# Tuning a minibinder against a PTS EIIA type-2 domain

The target is a PTS EIIA type-2 domain-containing protein from Bacillaceae.

Target sequence: MDHLLFDASFVYLNQSIHTKKELLTALGTLMEASRCATSGYTQALLEREKDHPTGIPFQPTGVAIPHSNEAFIVKSKISLVTLRRPIYYEQMGTTNVFIPVSIIFLLGIKNDHAARKTVLTLLEKIQDHHFLSTIRSFSSPYEASRYLNKHVQNL

Starting binder, the first baseline: MSIEYLKVEEVIKLLESDGGAKLLSKGKDSSIYEYTEDGKVYFVQIFKNPNGEKYVVIVEVFIAN

Folding the sequences together gives this model.
């Protein structure tokens, strides 16, 4: 079986995180502490999101797809966070347009063909409101990770 | 200027004008392109909501050889 990009230990559901900085710091720190990313990843992630916002106004909720330079990545993981209350992200491709986001996919992806296919599939899926509604319905990180590996990685 | 700094309408014009972009996927209300610039590779998605408003998703995925 190939590497699982959606690991239950990187899934955090119904969280009460109040700011984008707090969220990205927690996720970046997890990637570093688990040795999936090298030192400096969290700072690079924060700086990239500031310079290139990743908020996307999908339905039923906005989605963010934070990511950083793949050079920091040792082992590819895609983290999922769902939020009890949305936080505001600047919308990608705009200036000073802020949208409420309650689903975050942190793309911790190393450069290879399998990862490329998974990202493409994820981009196709997140525009589907049924997919997003299903993601929001999970209360178990294990169920969420199994669903994502099956429907995004075809495993 | 890098595609990452462009606004939605500028991204659309860039993708339409001339062939730095390769269409990867096309749906009813969306298209996904692979775009290469300065040794960087991006997936660029253009999608339209039911109201006709257009949005962009830009993800840096690989550094080109």
């Amino acid at each position: 079986m190939d590497h699982l990009l959606f690991d239950a230990s990187f899934v955090y559901l119904n969280q009460s995180i109040h700011t984008k900085k707090e969220l990205l710091t927690a996720l970046g720190t997890l990637m570093e502490a688990s040795r999936c990313a090298t030192s400096g990843y969290t700072q690079a992630l924060l700086e990239r999101e500031k310079d290139h916002p990743t908020g996307i106004p999908f339905q039923p909720t906005g989605v963010a797809i934070p990511h950083s330079n793949e050079a920091f990545i040792v082992k590819s993981k895609i983290s999922l966070v769902t939020l009890r209350r949305p936080i505001y992200y600047e919308q990608m491709g705009t200036t000073n347009v802020f949208i409420p986001v309650s689903i975050i996919f942190l793309l911790g992806i190393k450069n290879d063909h399998a990862a490329r296919k998974t990202v493409l599939t994820l981009l196709e899926k997140i525009q589907d409101h049924h997919f997003l509604s299903t993601i929001r319905s999970f209360s178990s990180p294990y169920e969420a990770s199994r669903y994502l590996n099956k429907h995004v990685q075809n495993l | 200027m890098s595609i990452e700094y462009l606004k939605v309408e500028e991204v659309i014009k860039l993708l339409e004008s001339d062939g730095g972009a390769k269409l990867l996927s096309k749906g009813k209300d969306s298209s996904i392109y692979e775009y290469t610039e300065d040794g960087k590779v991006y997936f660029v998605q253009i999608f339209k909501n039911p109201n006709g408003e257009k949005y962009v998703v830009i993800v840096e995925v690989f550094i080109a050889n």

All structures and outcomes here come from comparing predicted interfaces, and none is measured.

## Loops and sheet face

The first mutant combines L6F, S30T, Y55K and F62M. Binder L6 grazes target G93, S30 hydrogen-bonds to target Q127, Y55 lies against target P57 and Q91, and F62 against target N111 and R116. Predicted affinity falls far below the baseline. No reliable pose emerges, so no single substitution can be blamed.

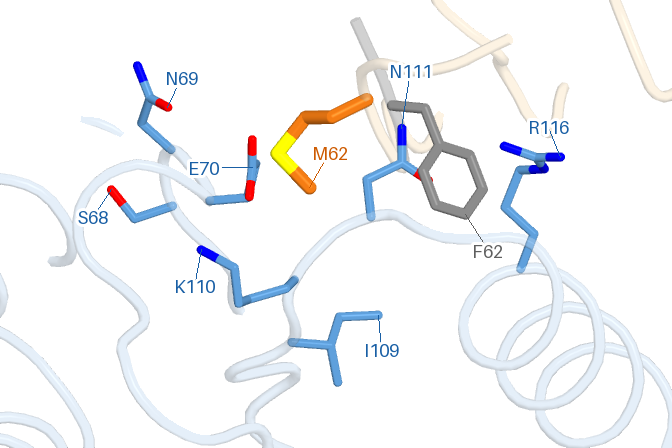
F62M near target N111 and R116, with the old side chain gray, the new one orange and target residues blue. Each close-up shows one of several predicted models, with close polar atoms joined by dashes; the text goes by what most predictions agree on, which may be fewer bonds.

F62M next appears with Y5D, which replaces a loop tyrosine resting on target H52. The model leaves the interface about as strong as before. D5 hydrogen-bonds to H52, M62 only brushes target N111 and R116, and binder E60 loses its backbone hydrogen bond to target H67. Gains and losses may cancel.

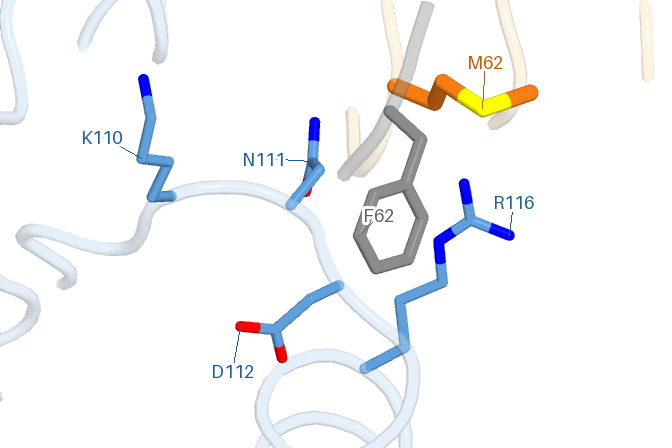
F62M beside target N111, D112 and R116.

K7H, V8A, E34M and F62Y come together. Binder K7 leans on target G93, V8 makes a backbone hydrogen bond to it, E34 forms a salt bridge with target R116, and F62 sits against target N111 and R116. In silico, affinity declines steeply, and the pose is uncertain. Methionine cannot supply the charge that pairs with R116, which may contribute.

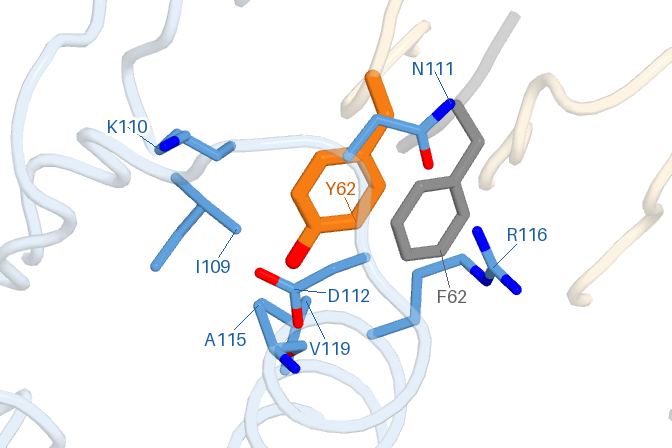
F62Y among target N111, A115, R116 and V119.

S30V and V61I alter the serine bonded to target Q127 and a loop valine skimming target N111 and V119. This mutant is predicted to bind less strongly than the baseline. V30 touches Q127 but has no hydroxyl to bond with, and I61 grazes target E70. Binder I63 gains a backbone hydrogen bond to E70, while the V8 and S25 bonds to target G93 and E124 and the I58 contact with target M92 disappear, suggesting an unfavorable shift.

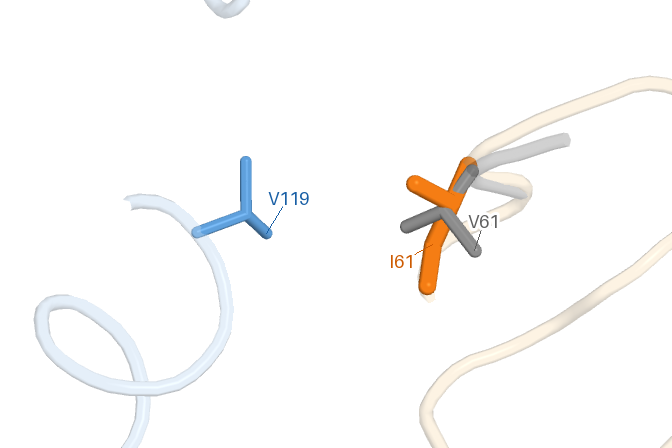
V61I near target V119.

F43V and V57M change two strand residues: F43 covers target R116, V119, L120 and L123, and V57 meets target I56 and M92. Computed affinity is greatly diminished, with no dependable pose. Valine probably cannot cover the helix as the ring does, though M57 may share responsibility.

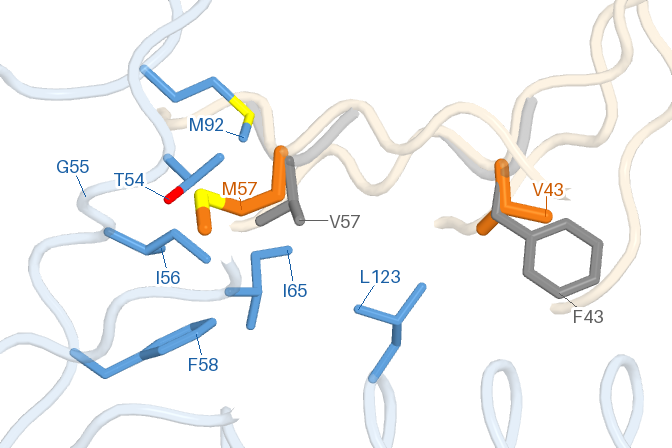
V57M and F43V laid onto the earlier design's pose, with target I56, F58, M92 and L123.

F47Y and I58F replace binder residues that contact target I56 and F58, and target M92, respectively. Modelled interface strength is essentially unchanged. Y47 keeps target F58 and exchanges I56 for Q127, the new phenylalanine still meets M92, and V8 loses its bond to target G93. The extra hydroxyl seems tolerated beside a polar glutamine.

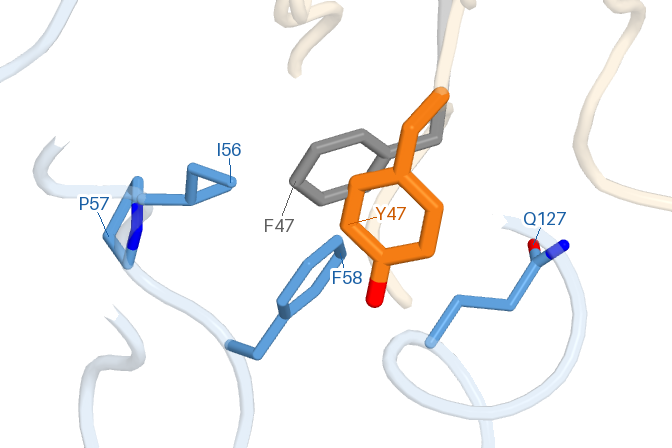
F47Y beside target I56, F58 and Q127.

## Polar contacts and their neighbors

L24V, S30N, Q45F and F62E are combined. Binder L24 touches target L120, S30 bonds to target Q127, Q45 bonds to the backbone of target L123, and F62 rests on target N111 and R116. Predicted affinity drops far below the baseline. Without a trustworthy pose, contacts cannot explain the loss.

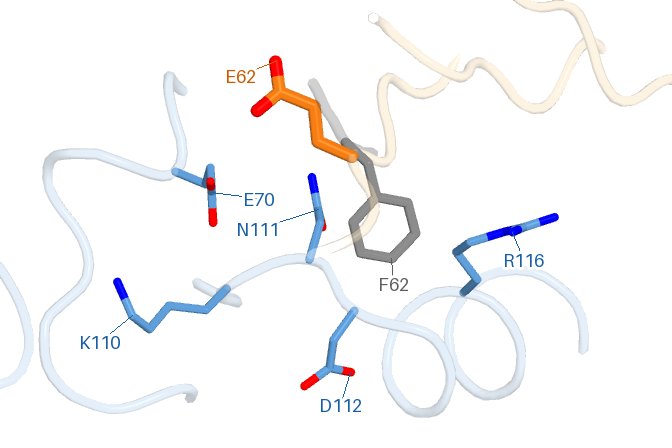
F62E near target N111, D112 and R116.

E4Q and V61N change a glutamate that pairs with target R48 and touches target H52, and the valine skimming target N111 and V119. The model suggests weaker binding and settles on no clear pose. Glutamine retains glutamate's shape but not its charge, so the forfeited salt bridge is a plausible cost, although N61 could matter too.

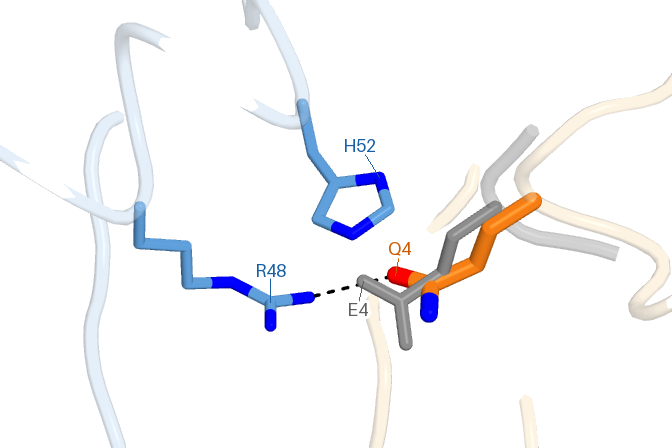
E4Q beside target R48 and H52.

K7R, Q45M, V59F and F62L follow. Binder K7 contacts target G93, Q45 the backbone of target L123, V59 target H67 and L123, and F62 target N111 and R116. Computed affinity is diminished, and placement is again unreliable. A ring at position 59 might crowd the interface, but that is conjecture.

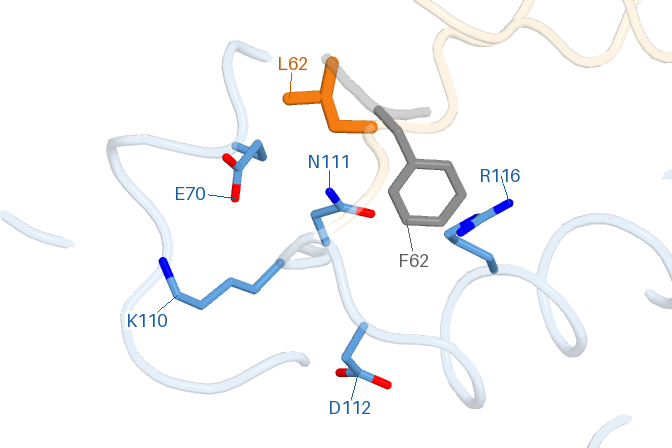
F62L near target N111 and R116.

P50K, at a loop position with no steady target contact, joins F62M, at the ring against target N111 and R116. The model predicts a stronger interface. K50 makes no steady contact either, and M62 keeps the same partners, so the contacts do not explain the gain. Both substitutions enter the baseline.

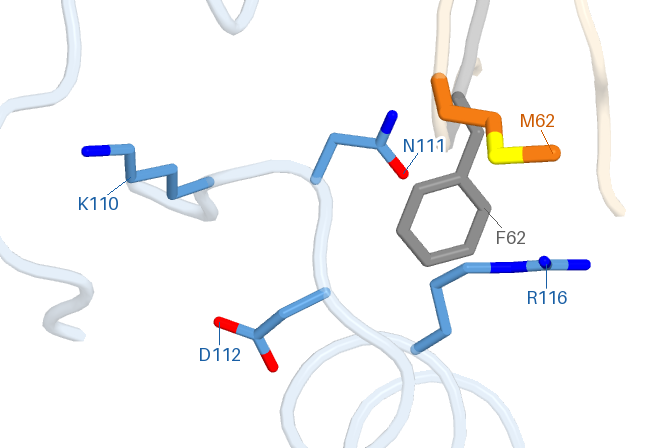
F62M alongside target K110, N111, D112 and R116.

## The hydrophobic patch and helix edge

K7L and V57L replace a lysine now grazing target G93 and T95 and the valine on target I56 and M92. In silico, affinity declines relative to the new baseline. L7 meets target T94, while L57 reaches target I56, F58, I65 and L123 but leaves M92. Both mutants with a larger residue at 57 fare worse, hinting at limited room, though neither isolates that change.

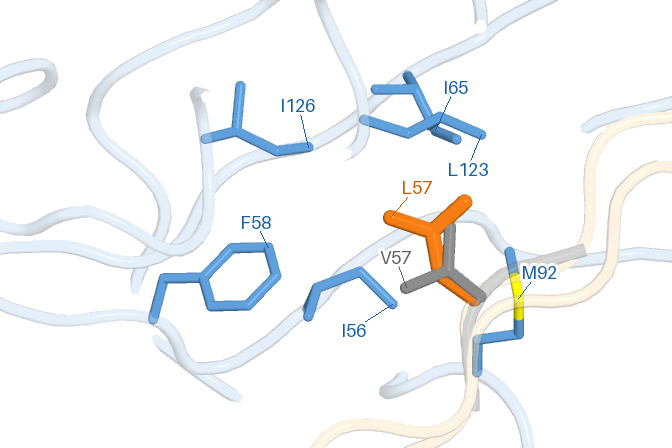
V57L among target I56, F58, I65, M92 and L123.

Q45L and E60P alter two polar strand residues. Binder Q45 bonds to the backbone of target L123, and E60 pairs with target R48 and bonds through its backbone to target H67. The mutant is expected to bind more strongly. L45 lies against target Q127 and P60 against H67. Binder K7 and V8 settle onto target G93 and V59 moves from H67 to target V119, while the E4 contact with target H52 and the M62 contact with target N111 fade. Snugger packing may outweigh the lost polar bonds, which must compete with water. Both substitutions carry forward.

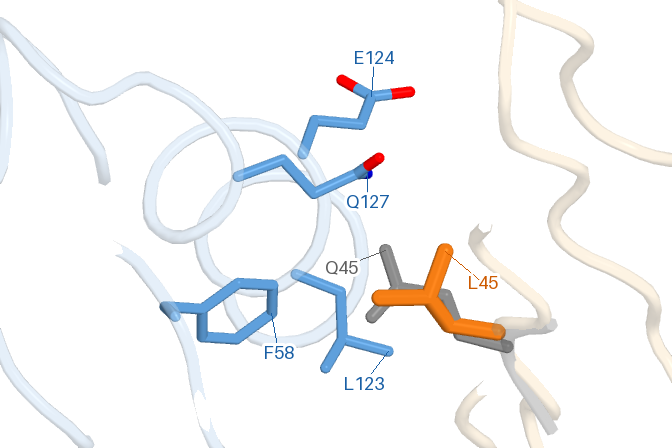
Q45L near target F58, L123 and Q127.

I58V and I63V trim isoleucines that only skim the target, I58 at H67 and M92, and I63 at E70 and N111. Predicted affinity is retained. The valines make the same glancing contacts, so the removed methyl groups probably contribute little. The baseline stays.

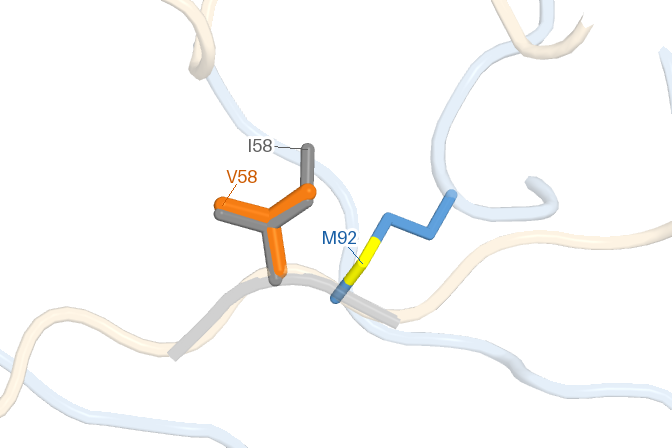
I58V beside target M92.

## Across the sheet and its flanking loops

Y5S, V8Q, F47V and V61W come together. Binder Y5 rests on target H52, V8 touches and bonds to target G93, F47 contacts target I56 and F58, and V61 now meets target R116. The modelled interface weakens sharply. W61 spreads over target I109, N111, A115, R116 and V119, but S5 hardly reaches H52, Q8 lacks the backbone bond, and V47 loses I56. Binder I32 and F43 also lose target L120 and L123, respectively. The bulky tryptophan may pry the sheet from the helix, although the other substitutions could account for the loss.

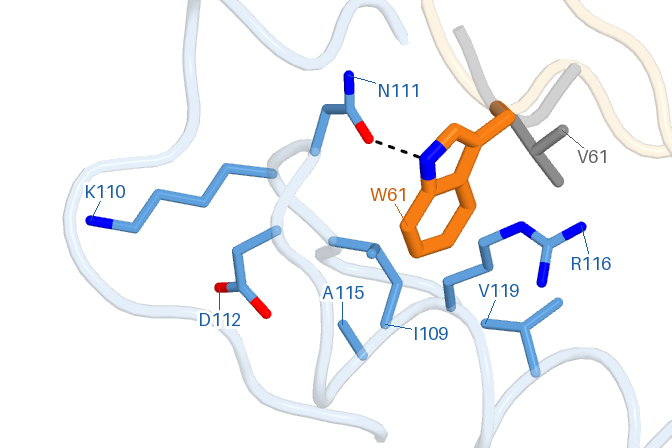
V61W among target I109, N111, A115, R116 and V119.

S25K is combined with F47Y, I58V and I63V. Binder S25 hydrogen-bonds to target E124, F47 contacts target I56 and F58, and both isoleucines make only glancing contacts. In silico, affinity improves over the baseline. K25 forms a salt bridge with E124 and lays its chain along target L120. Y47 meets target F58 and Q127, V58 remains peripheral, and V63 reaches target R116. The other substitutions appeared earlier in neutral mutants, making K25 a plausible but unisolated contributor. All four are kept.

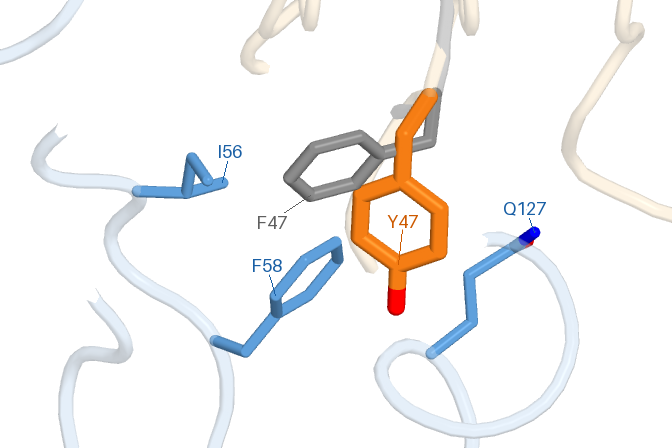
F47Y near target I56, F58 and Q127.

K25S, L45Q and P60E restore starting residues, alongside Y55F. Beforehand, binder K25 pairs with target E124, L45 touches target Q127, P60 target H67, and Y55 target P57 and Q91. Binding is predicted to be weaker than the baseline. S25 and Q45 recover their hydrogen bonds and E60 its salt bridge with target R48, while F55 contacts target I56, P57 and F58 but not Q91. Binder V8 loses its packing against target G93. The restored bonds apparently fail to repay what is given up, though Y55F clouds the comparison.

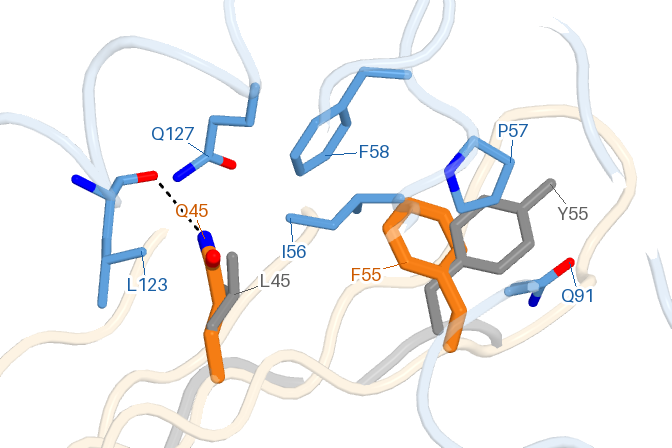
Y55F and L45Q with target I56, P57, F58, Q91, L123 and Q127.

## What the target wants

The best design carries S25K, Q45L, F47Y, P50K, I58V, E60P, F62M and I63V. It is predicted to bind far better than the start, with a confidently modelled interface.

Final sequence: MSIEYLKVEEVIKLLESDGGAKLLKKGKDSSIYEYTEDGKVYFVLIYKNKNGEKYVVVVPVMVAN

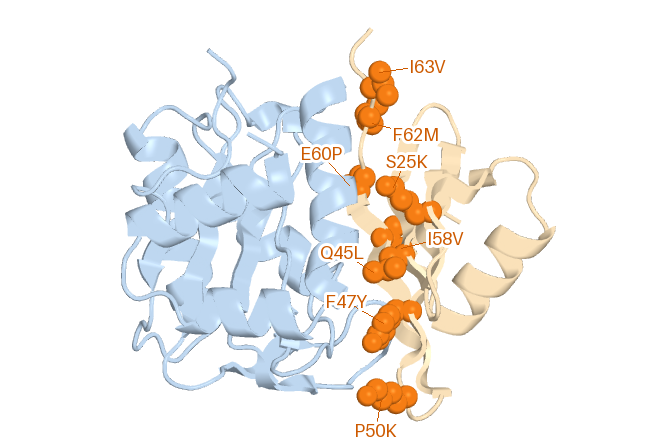
The final complex, with the target pale blue, the binder pale orange and side chains that differ from the start as orange spheres.

The predictions favor a hydrophobic sheet face, with binder L24, I32 and F43 covering the target helix around L120 and L123. Aromatic residues at 47 and 55 suit target F58 and P57, with a compact valine at 57 against target I56 and M92. Leucine at 45 and proline at 60 are favored together over the original polar pair.

Around this core, the predictions favor complementary charges: binder E4 for target R48, E34 for target R116, and K25 for target E124. Binder S30 offers a hydroxyl to target Q127, and V8 a backbone bond to target G93, while positions 58 and 63 tolerate small changes. Mutants that shrink F43, enlarge V57 or V59, replace S30 or V61, or neutralize E4 or E34 are all predicted to bind worse. Each carries other substitutions too, so these are cautions rather than isolated effects.